Q: An arginine near the end of the target, a cupin type-2 domain-containing protein, lies against a helical minibinder. How do the two fit together?

Target: MIVKKVAEEPLYENPHGVEAVNLYSHPNAVIIRLTLKPGESLRRHETPTDVAFYVLEGKGVVLIGDEKKEVEKDTLIESPADIVHCWYNESNEILRVLVIKAPKPTKPSNFLEPRKQ

Starting binder: VTRRDLLRLEDRILNMQAFFAQEVDSAEYLAYAGAFSSLRRRVRRKLDGEQFDDEAEFEYLASAFEELERRARRAIRRARRR

Predicted structure:
Amino acid sequence: MIVKKVAEEPLYENPHGVEAVNLYSHPNAVIIRLTLKPGESLRRHETPTDVAFYVLEGKGVVLIGDEKKEVEKDTLIESPADIVHCWYNESNEILRVLVIKAPKPTKPSNFLEPRKQ
Amino acid sequence: VTRRDLLRLEDRILNMQAFFAQEVDSAEYLAYAGAFSSLRRRVRRKLDGEQFDDEAEFEYLASAFEELERRARRAIRRARRR
């Protein structure tokens, strides 16, 4: 049995500038926990594999392609490969999202716009 | 060298670091984390200090990142064979 506690896993810096912890890495899937503080966002980007997002805590606005929706705890959102997506935490509470990439990506995500600051 | 050039280099460093973190186990990631962070901090210091006129240092940092990227990609290939 392999057990991981998020508090014991290293954080890593990332292009979104949000808290990220890798929980699982296997050819069939990658699982990441993201935490967005109030006002934080995920930049517009594409991932080369299918992604599922699951809201662990809080609420957020997710945009996938041309679709926009506010989502909350215990909600799963499907994000197809190669479709632009982003997230916003417009609330005053922490937003936590589980990111499941299936299969594991073979290349980095593609960011459509350069960082502004 | 422009602000945009430095922002793009920082983006490349951060994107590769995040990808590497997802491709290798925690021990392997930690072996490289310092190198990624060191390069990013040097780029960020120039951005925060608005130091855009040092073409030679920019070229050095870009080259240093390209070498680190090559090492990281080799490590990813090894991890995928496991």

A: The binder's first helix runs along target loops, from that arginine, Arg115, to a patch of strands. Its second helix meets the target loop around Tyr12. All structures and effects of substitutions here are computed, not measured.

Q: Would Asn15Met with Phe19Lys be a step backward for this binder?

A: Yes, predicted binding worsens greatly. In the first helix, Asn15 touches target Pro15 and Phe111 and hydrogen-bonds to the target's Ser109 backbone, while Phe19 rests on target Thr106, Lys107 and Pro108. The variant has no reliable placement, and neither substitution can be blamed alone.

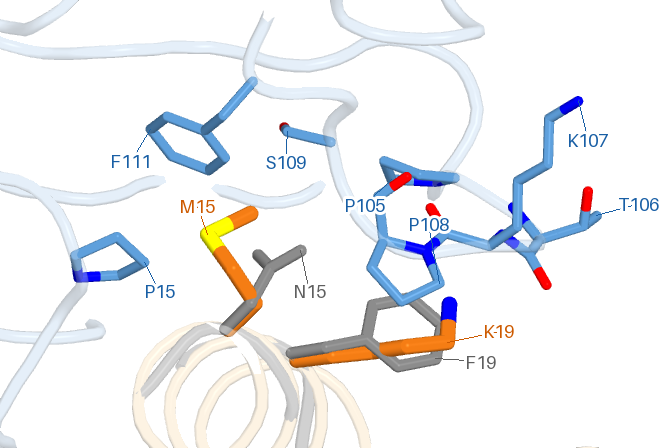
Asn15Met and Phe19Lys on the earlier pose near target Pro15, Pro108 and Phe111, with old side chains gray, new ones orange and target residues blue. The close-ups each come from a single predicted structure, whose polar contacts are dashed; a bond that most other predictions lack is treated as absent in the text.

Q: Do Gln17His and Gly49Asn make it a weaker binder?

A: Stronger, in fact, by prediction, so this becomes the running best. Gln17 only grazes target Glu13, whereas His17 rests against it. Binder Tyr29 gains contacts with target Pro10 and the Leu11 backbone, and binder Ser37 hydrogen-bonds to target Glu13. Position 49 makes no lasting contact either way, but the substitutions' effects cannot be separated.

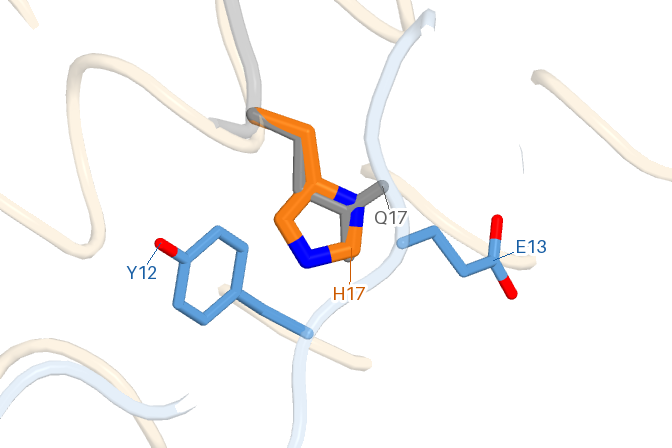
Gln17His beside target Tyr12 and Glu13.

Q: If built, would a Gln51Glu variant beat the running best?

A: Probably not; they are predicted to be about even, so Gln51 stays. Neither side chain engages the target from this binder loop.

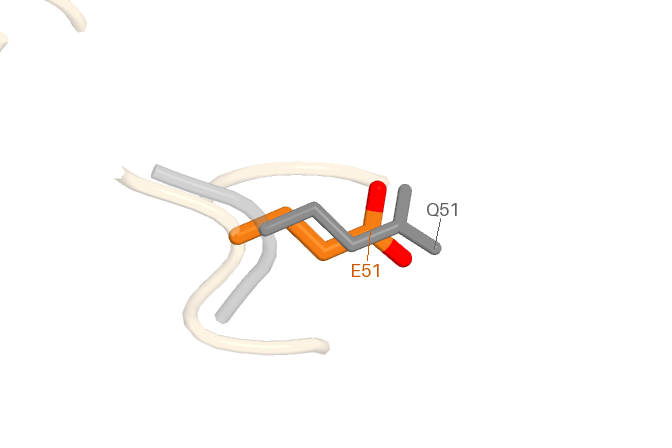
Gln51Glu, with no target residue near enough to draw.

Q: Does Phe19Asp give the target a stronger partner?

A: No, a far weaker one is predicted, with no dependable binding position. A small, charged aspartate probably cannot replace the ring's broad contact with target Thr106 through Pro108.

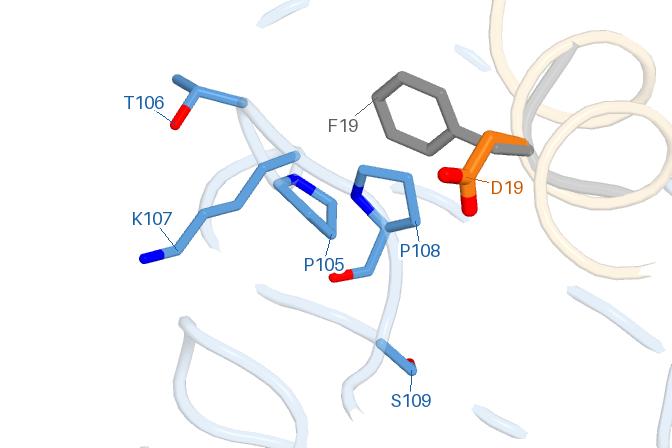
Phe19Asp on the earlier pose, near target Thr106, Lys107 and Pro108.

Q: Would Ala21Ile set the binder back?

A: Yes, modelled binding falls sharply. Isoleucine still touches target Tyr12, but the backbone hydrogen bond to target Asn22 gives way to packing. Neighboring binder Gln22 loses its contacts with target Tyr12, Ile32 and Lys101, suggesting that the added bulk dislodges it.

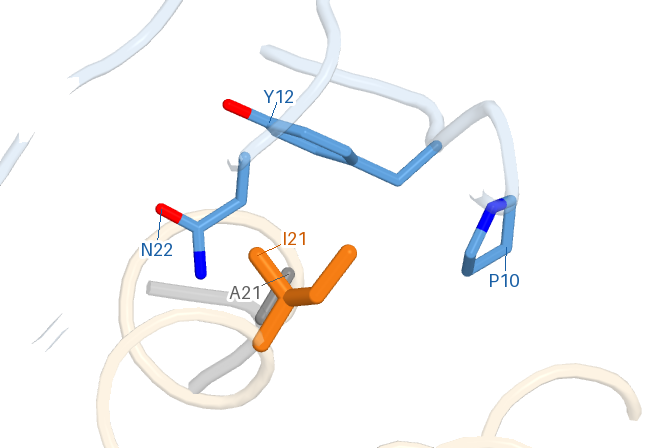
Ala21Ile among target Pro10, Tyr12 and Asn22.

Q: Is the binder weaker with Leu14Val and Phe19Thr?

A: Yes, much weaker in the prediction, and its placement is uncertain. Leu14 lies against target Glu13, Asn14, Pro15 and Arg115. Shrinking both it and Phe19 may sacrifice packing, and beta-branched replacements generally suit helices less well.

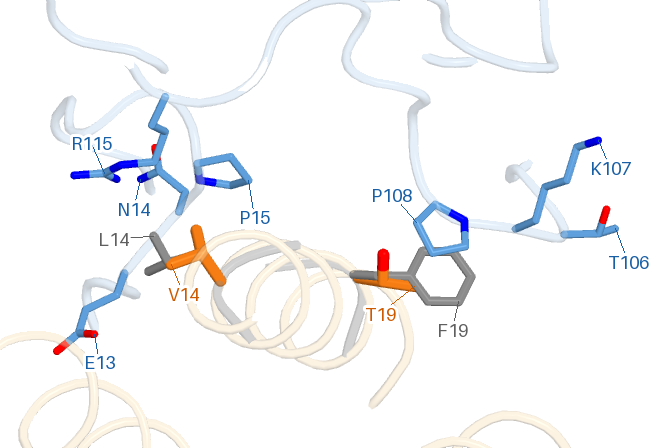
Leu14Val and Phe19Thr on the earlier pose, near target Pro15, Pro108 and Arg115.

Q: Would a Phe19His variant outdo the running best?

A: Probably not; it is expected to fall far short, with no convincing fit. Histidine keeps a ring, but perhaps one too small and polar for the surface around target Pro108.

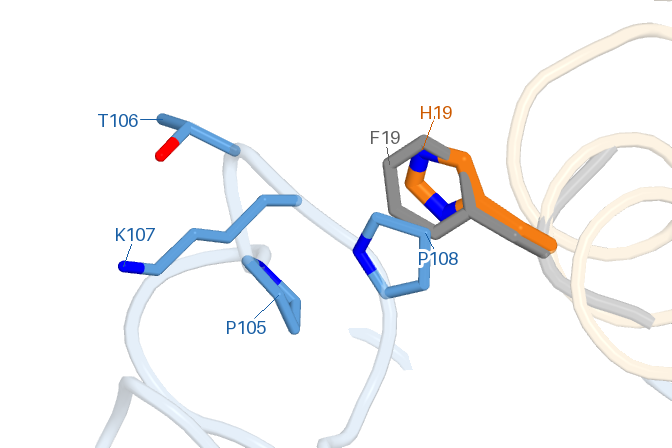
Phe19His on the earlier pose, beside target Thr106, Lys107 and Pro108.

Q: Do Phe19Met and Gln22Tyr make a stronger partner?

A: No, predicted binding is far weaker, with no settled arrangement. Binder Gln22 hydrogen-bonds to target Tyr12 and Lys101 and touches target Ile32. Tyrosine may crowd that space while methionine gives up the ring at 19, but their shares are unknown.

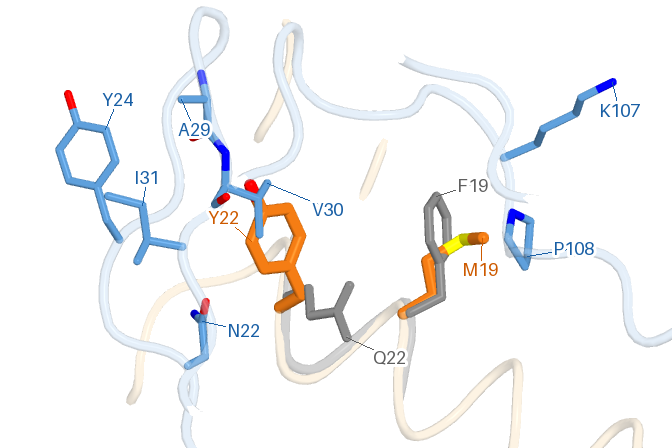
Phe19Met and Gln22Tyr on the earlier pose, near target Asn22, Val30 and Pro108.

Q: Would Glu10Arg be a step backward?

A: Yes, a large one by prediction, leaving no trustworthy placement. Binder Glu10 forms a salt bridge with target Arg115, so reversing its charge plausibly turns attraction into repulsion.

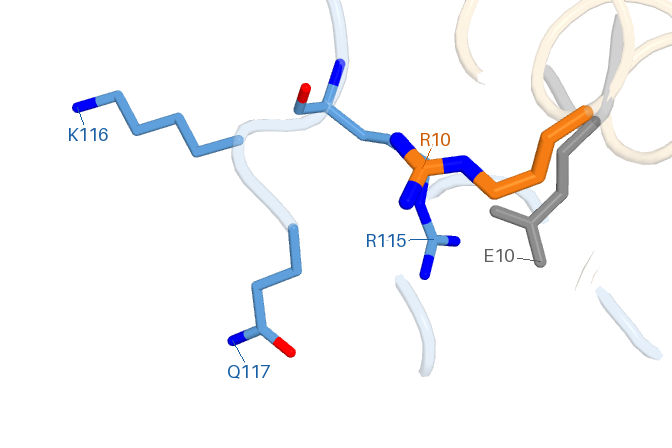
Glu10Arg on the earlier pose, near target Arg115, Lys116 and Gln117.

Q: Does Gln22Trp weaken binding?

A: Yes, predicted binding drops steeply, and no clear fit emerges. Tryptophan is probably too bulky to reproduce glutamine's hydrogen bonds beside the target strands.

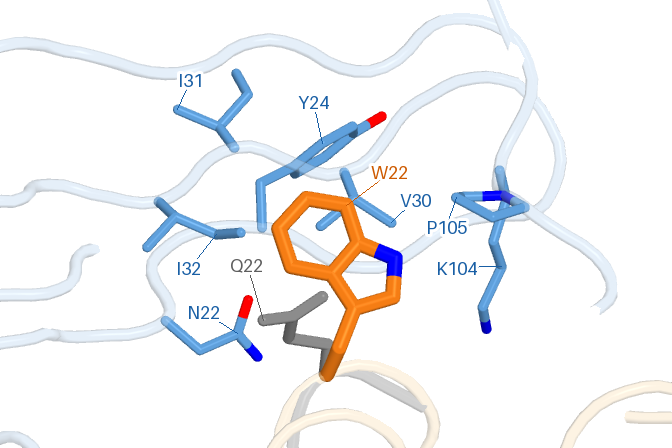
Gln22Trp on the earlier pose, near target Asn22, Val30 and Ile32.

Q: Assuming Leu7Lys were built, would it beat the running best?

A: Probably not; it is computed to be far worse. Leu7, early in the first helix, leans on target Arg115 and Gln117. Lysine holds neither, and binder Glu10 loses its salt bridge. Another positive charge seems unwelcome beside that arginine.

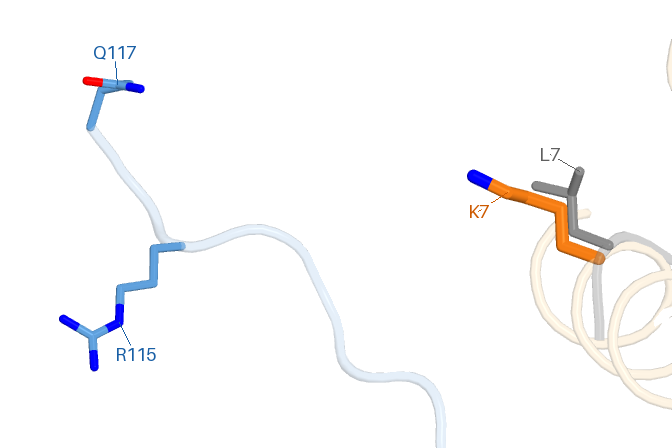
Leu7Lys with target Arg115 and Gln117.

Q: Does the target get a stronger partner from Glu23Tyr with Arg40Trp?

A: No, a much weaker one is expected, with no reliable docking. The pair removes two salt bridges, binder Glu23 to target Lys104 and binder Arg40 to target Glu13. Either loss, or the added bulk, could be responsible.

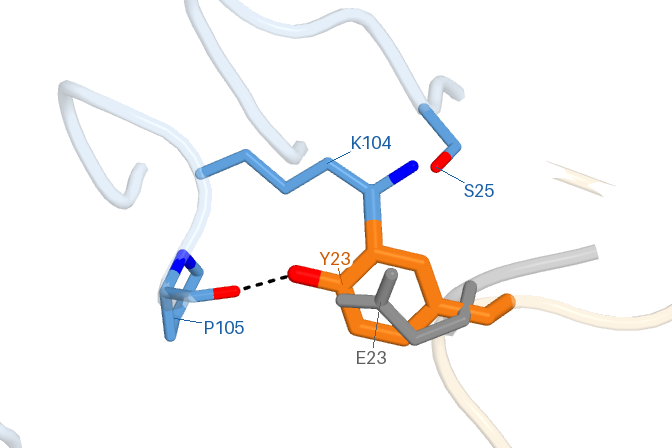
Glu23Tyr near target Ser25, Lys104 and Pro105.

Q: Would Glu10Tyr with Asp11Val lose ground?

A: Yes, modelled binding is far worse and the placement doubtful. These binder acids pair with target Arg115 and Arg43, respectively, and uncharged replacements presumably forfeit that attraction.

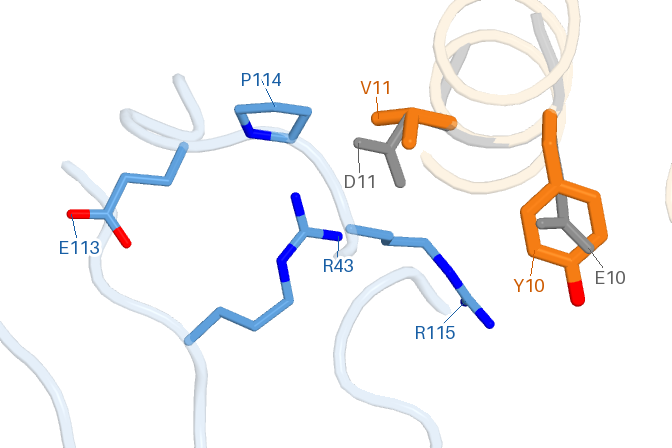
Glu10Tyr and Asp11Val on the earlier pose, near target Arg43 and Arg115.

Q: Does Glu23Gln make this a weaker binder?

A: Not weaker; it is predicted to be far stronger, and joins His17 and Asn49 in the running best. The salt bridge to target Lys104 gives way to a backbone hydrogen bond with that residue and a hydrogen bond to the target's Pro105 backbone. Binder Leu30 also regains contact with target Pro10. An amide can donate hydrogen bonds where a carboxylate cannot, which may suit this loop better.

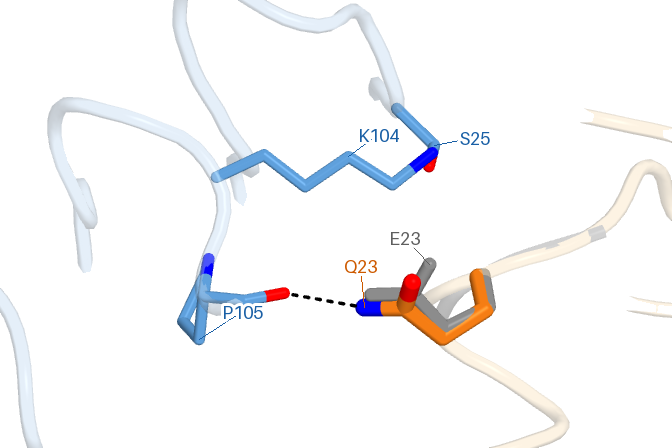
Glu23Gln near target Ser25, Lys104 and Pro105.

Q: Would a His17Tyr variant beat that running best?

A: Probably not; its predicted binding falls short. Tyrosine keeps the contact with target Glu13 and adds target Tyr12, so the contacts do not explain the decline.

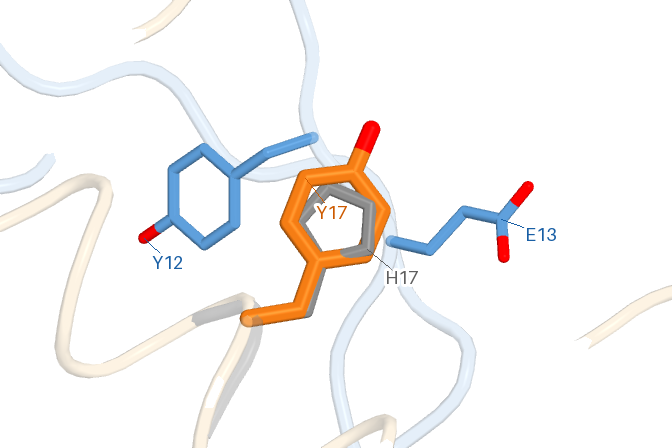
His17Tyr beside target Tyr12 and Glu13.

Q: Does Gln22Ile offer the target a stronger partner?

A: No, a weaker one, as modelled. Isoleucine still touches target Val30 and Ile32 and adds target Asn22 and Pro105. But the hydrogen bonds to target Tyr12 and Lys101 vanish, as does binder Gln23's bond to target Lys104. Extra packing apparently does not repay them.

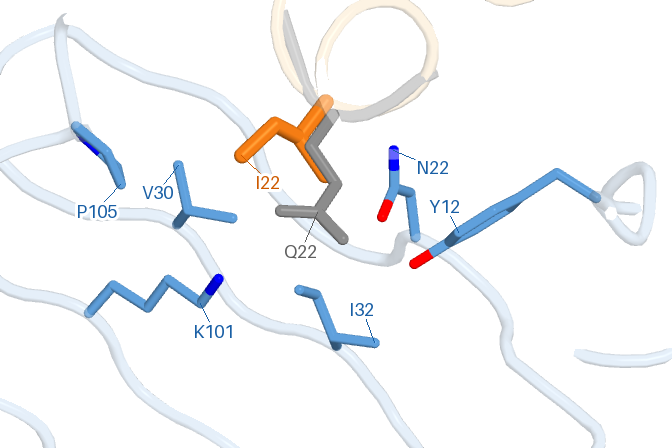
Gln22Ile among target Tyr12, Val30, Ile32 and Lys101.

Q: Would Tyr29Trp be a step backward?

A: Yes, predicted binding worsens greatly. From the second helix, Tyr29 lies against target Pro10 and Tyr12. Tryptophan keeps no stable contact, perhaps because its larger ring fits poorly. Binder His17 and Ser26 also lose target Glu13 and Glu9, respectively.

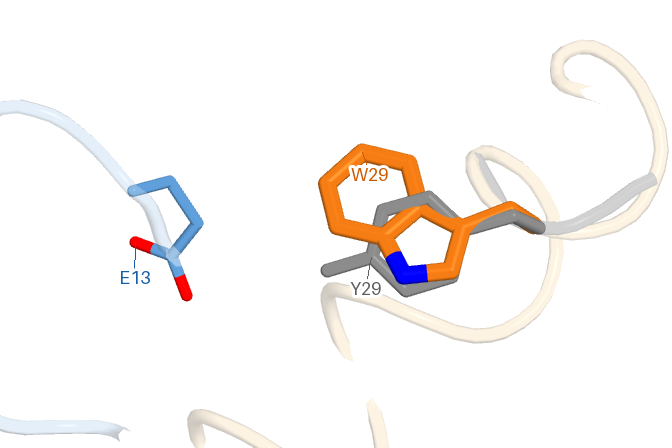
Tyr29Trp near target Glu13, with the old binder laid onto the new pose.

Q: With Gln23 now present, does Gln22Trp make the binder weaker?

A: Yes, again far weaker by prediction, without a credible placement. The new neighbor seemingly does not help tryptophan fit where glutamine meets target Tyr12, Val30, Ile32 and Lys101.

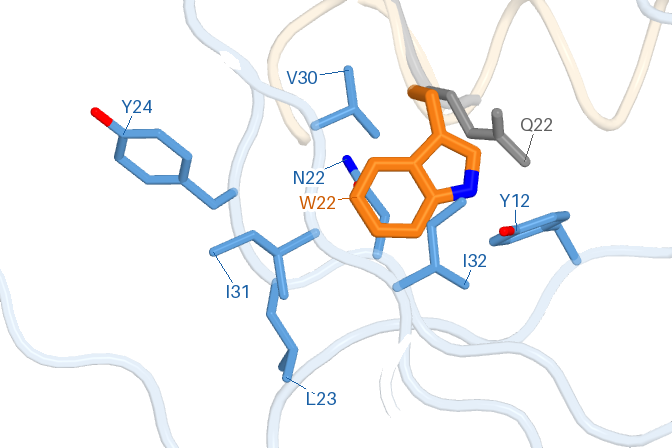
Gln22Trp on the earlier pose, near target Tyr12, Val30 and Ile32.

Q: Which design is best overall?

A: The one carrying Gln17His, Glu23Gln and Gly49Asn, predicted to bind far better than the start, with a confidently modelled interface.

Its sequence: VTRRDLLRLEDRILNMHAFFAQQVDSAEYLAYAGAFSSLRRRVRRKLDNEQFDDEAEFEYLASAFEELERRARRAIRRARRR

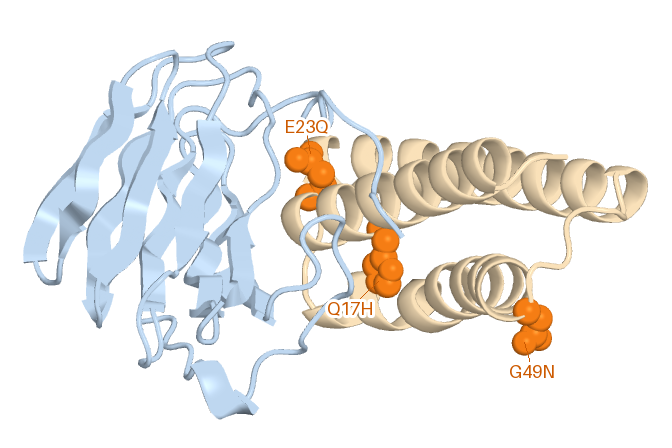
The whole final complex, with the target pale blue, the binder pale orange and side chains changed from the start as orange spheres.

Q: What does this target want from a binder?

A: The predictions favor a first helix with acids at 10 and 11 facing target Arg115 and Arg43, flanked by leucines at 7 and 14. They favor phenylalanine at 19 against the target's Thr106 to Pro108 loop, a small alanine at 21, and hydrogen-bonding glutamines at 22 and 23. Histidine at 17 and the second helix's tyrosine at 29 suit the target loop around Tyr12.

They disfavor positive charge at binder positions 7 and 10, smaller polar replacements at 19, extra bulk at 17, 21, 22 or 29, and trading Gln22's hydrogen bonds for nonpolar contact.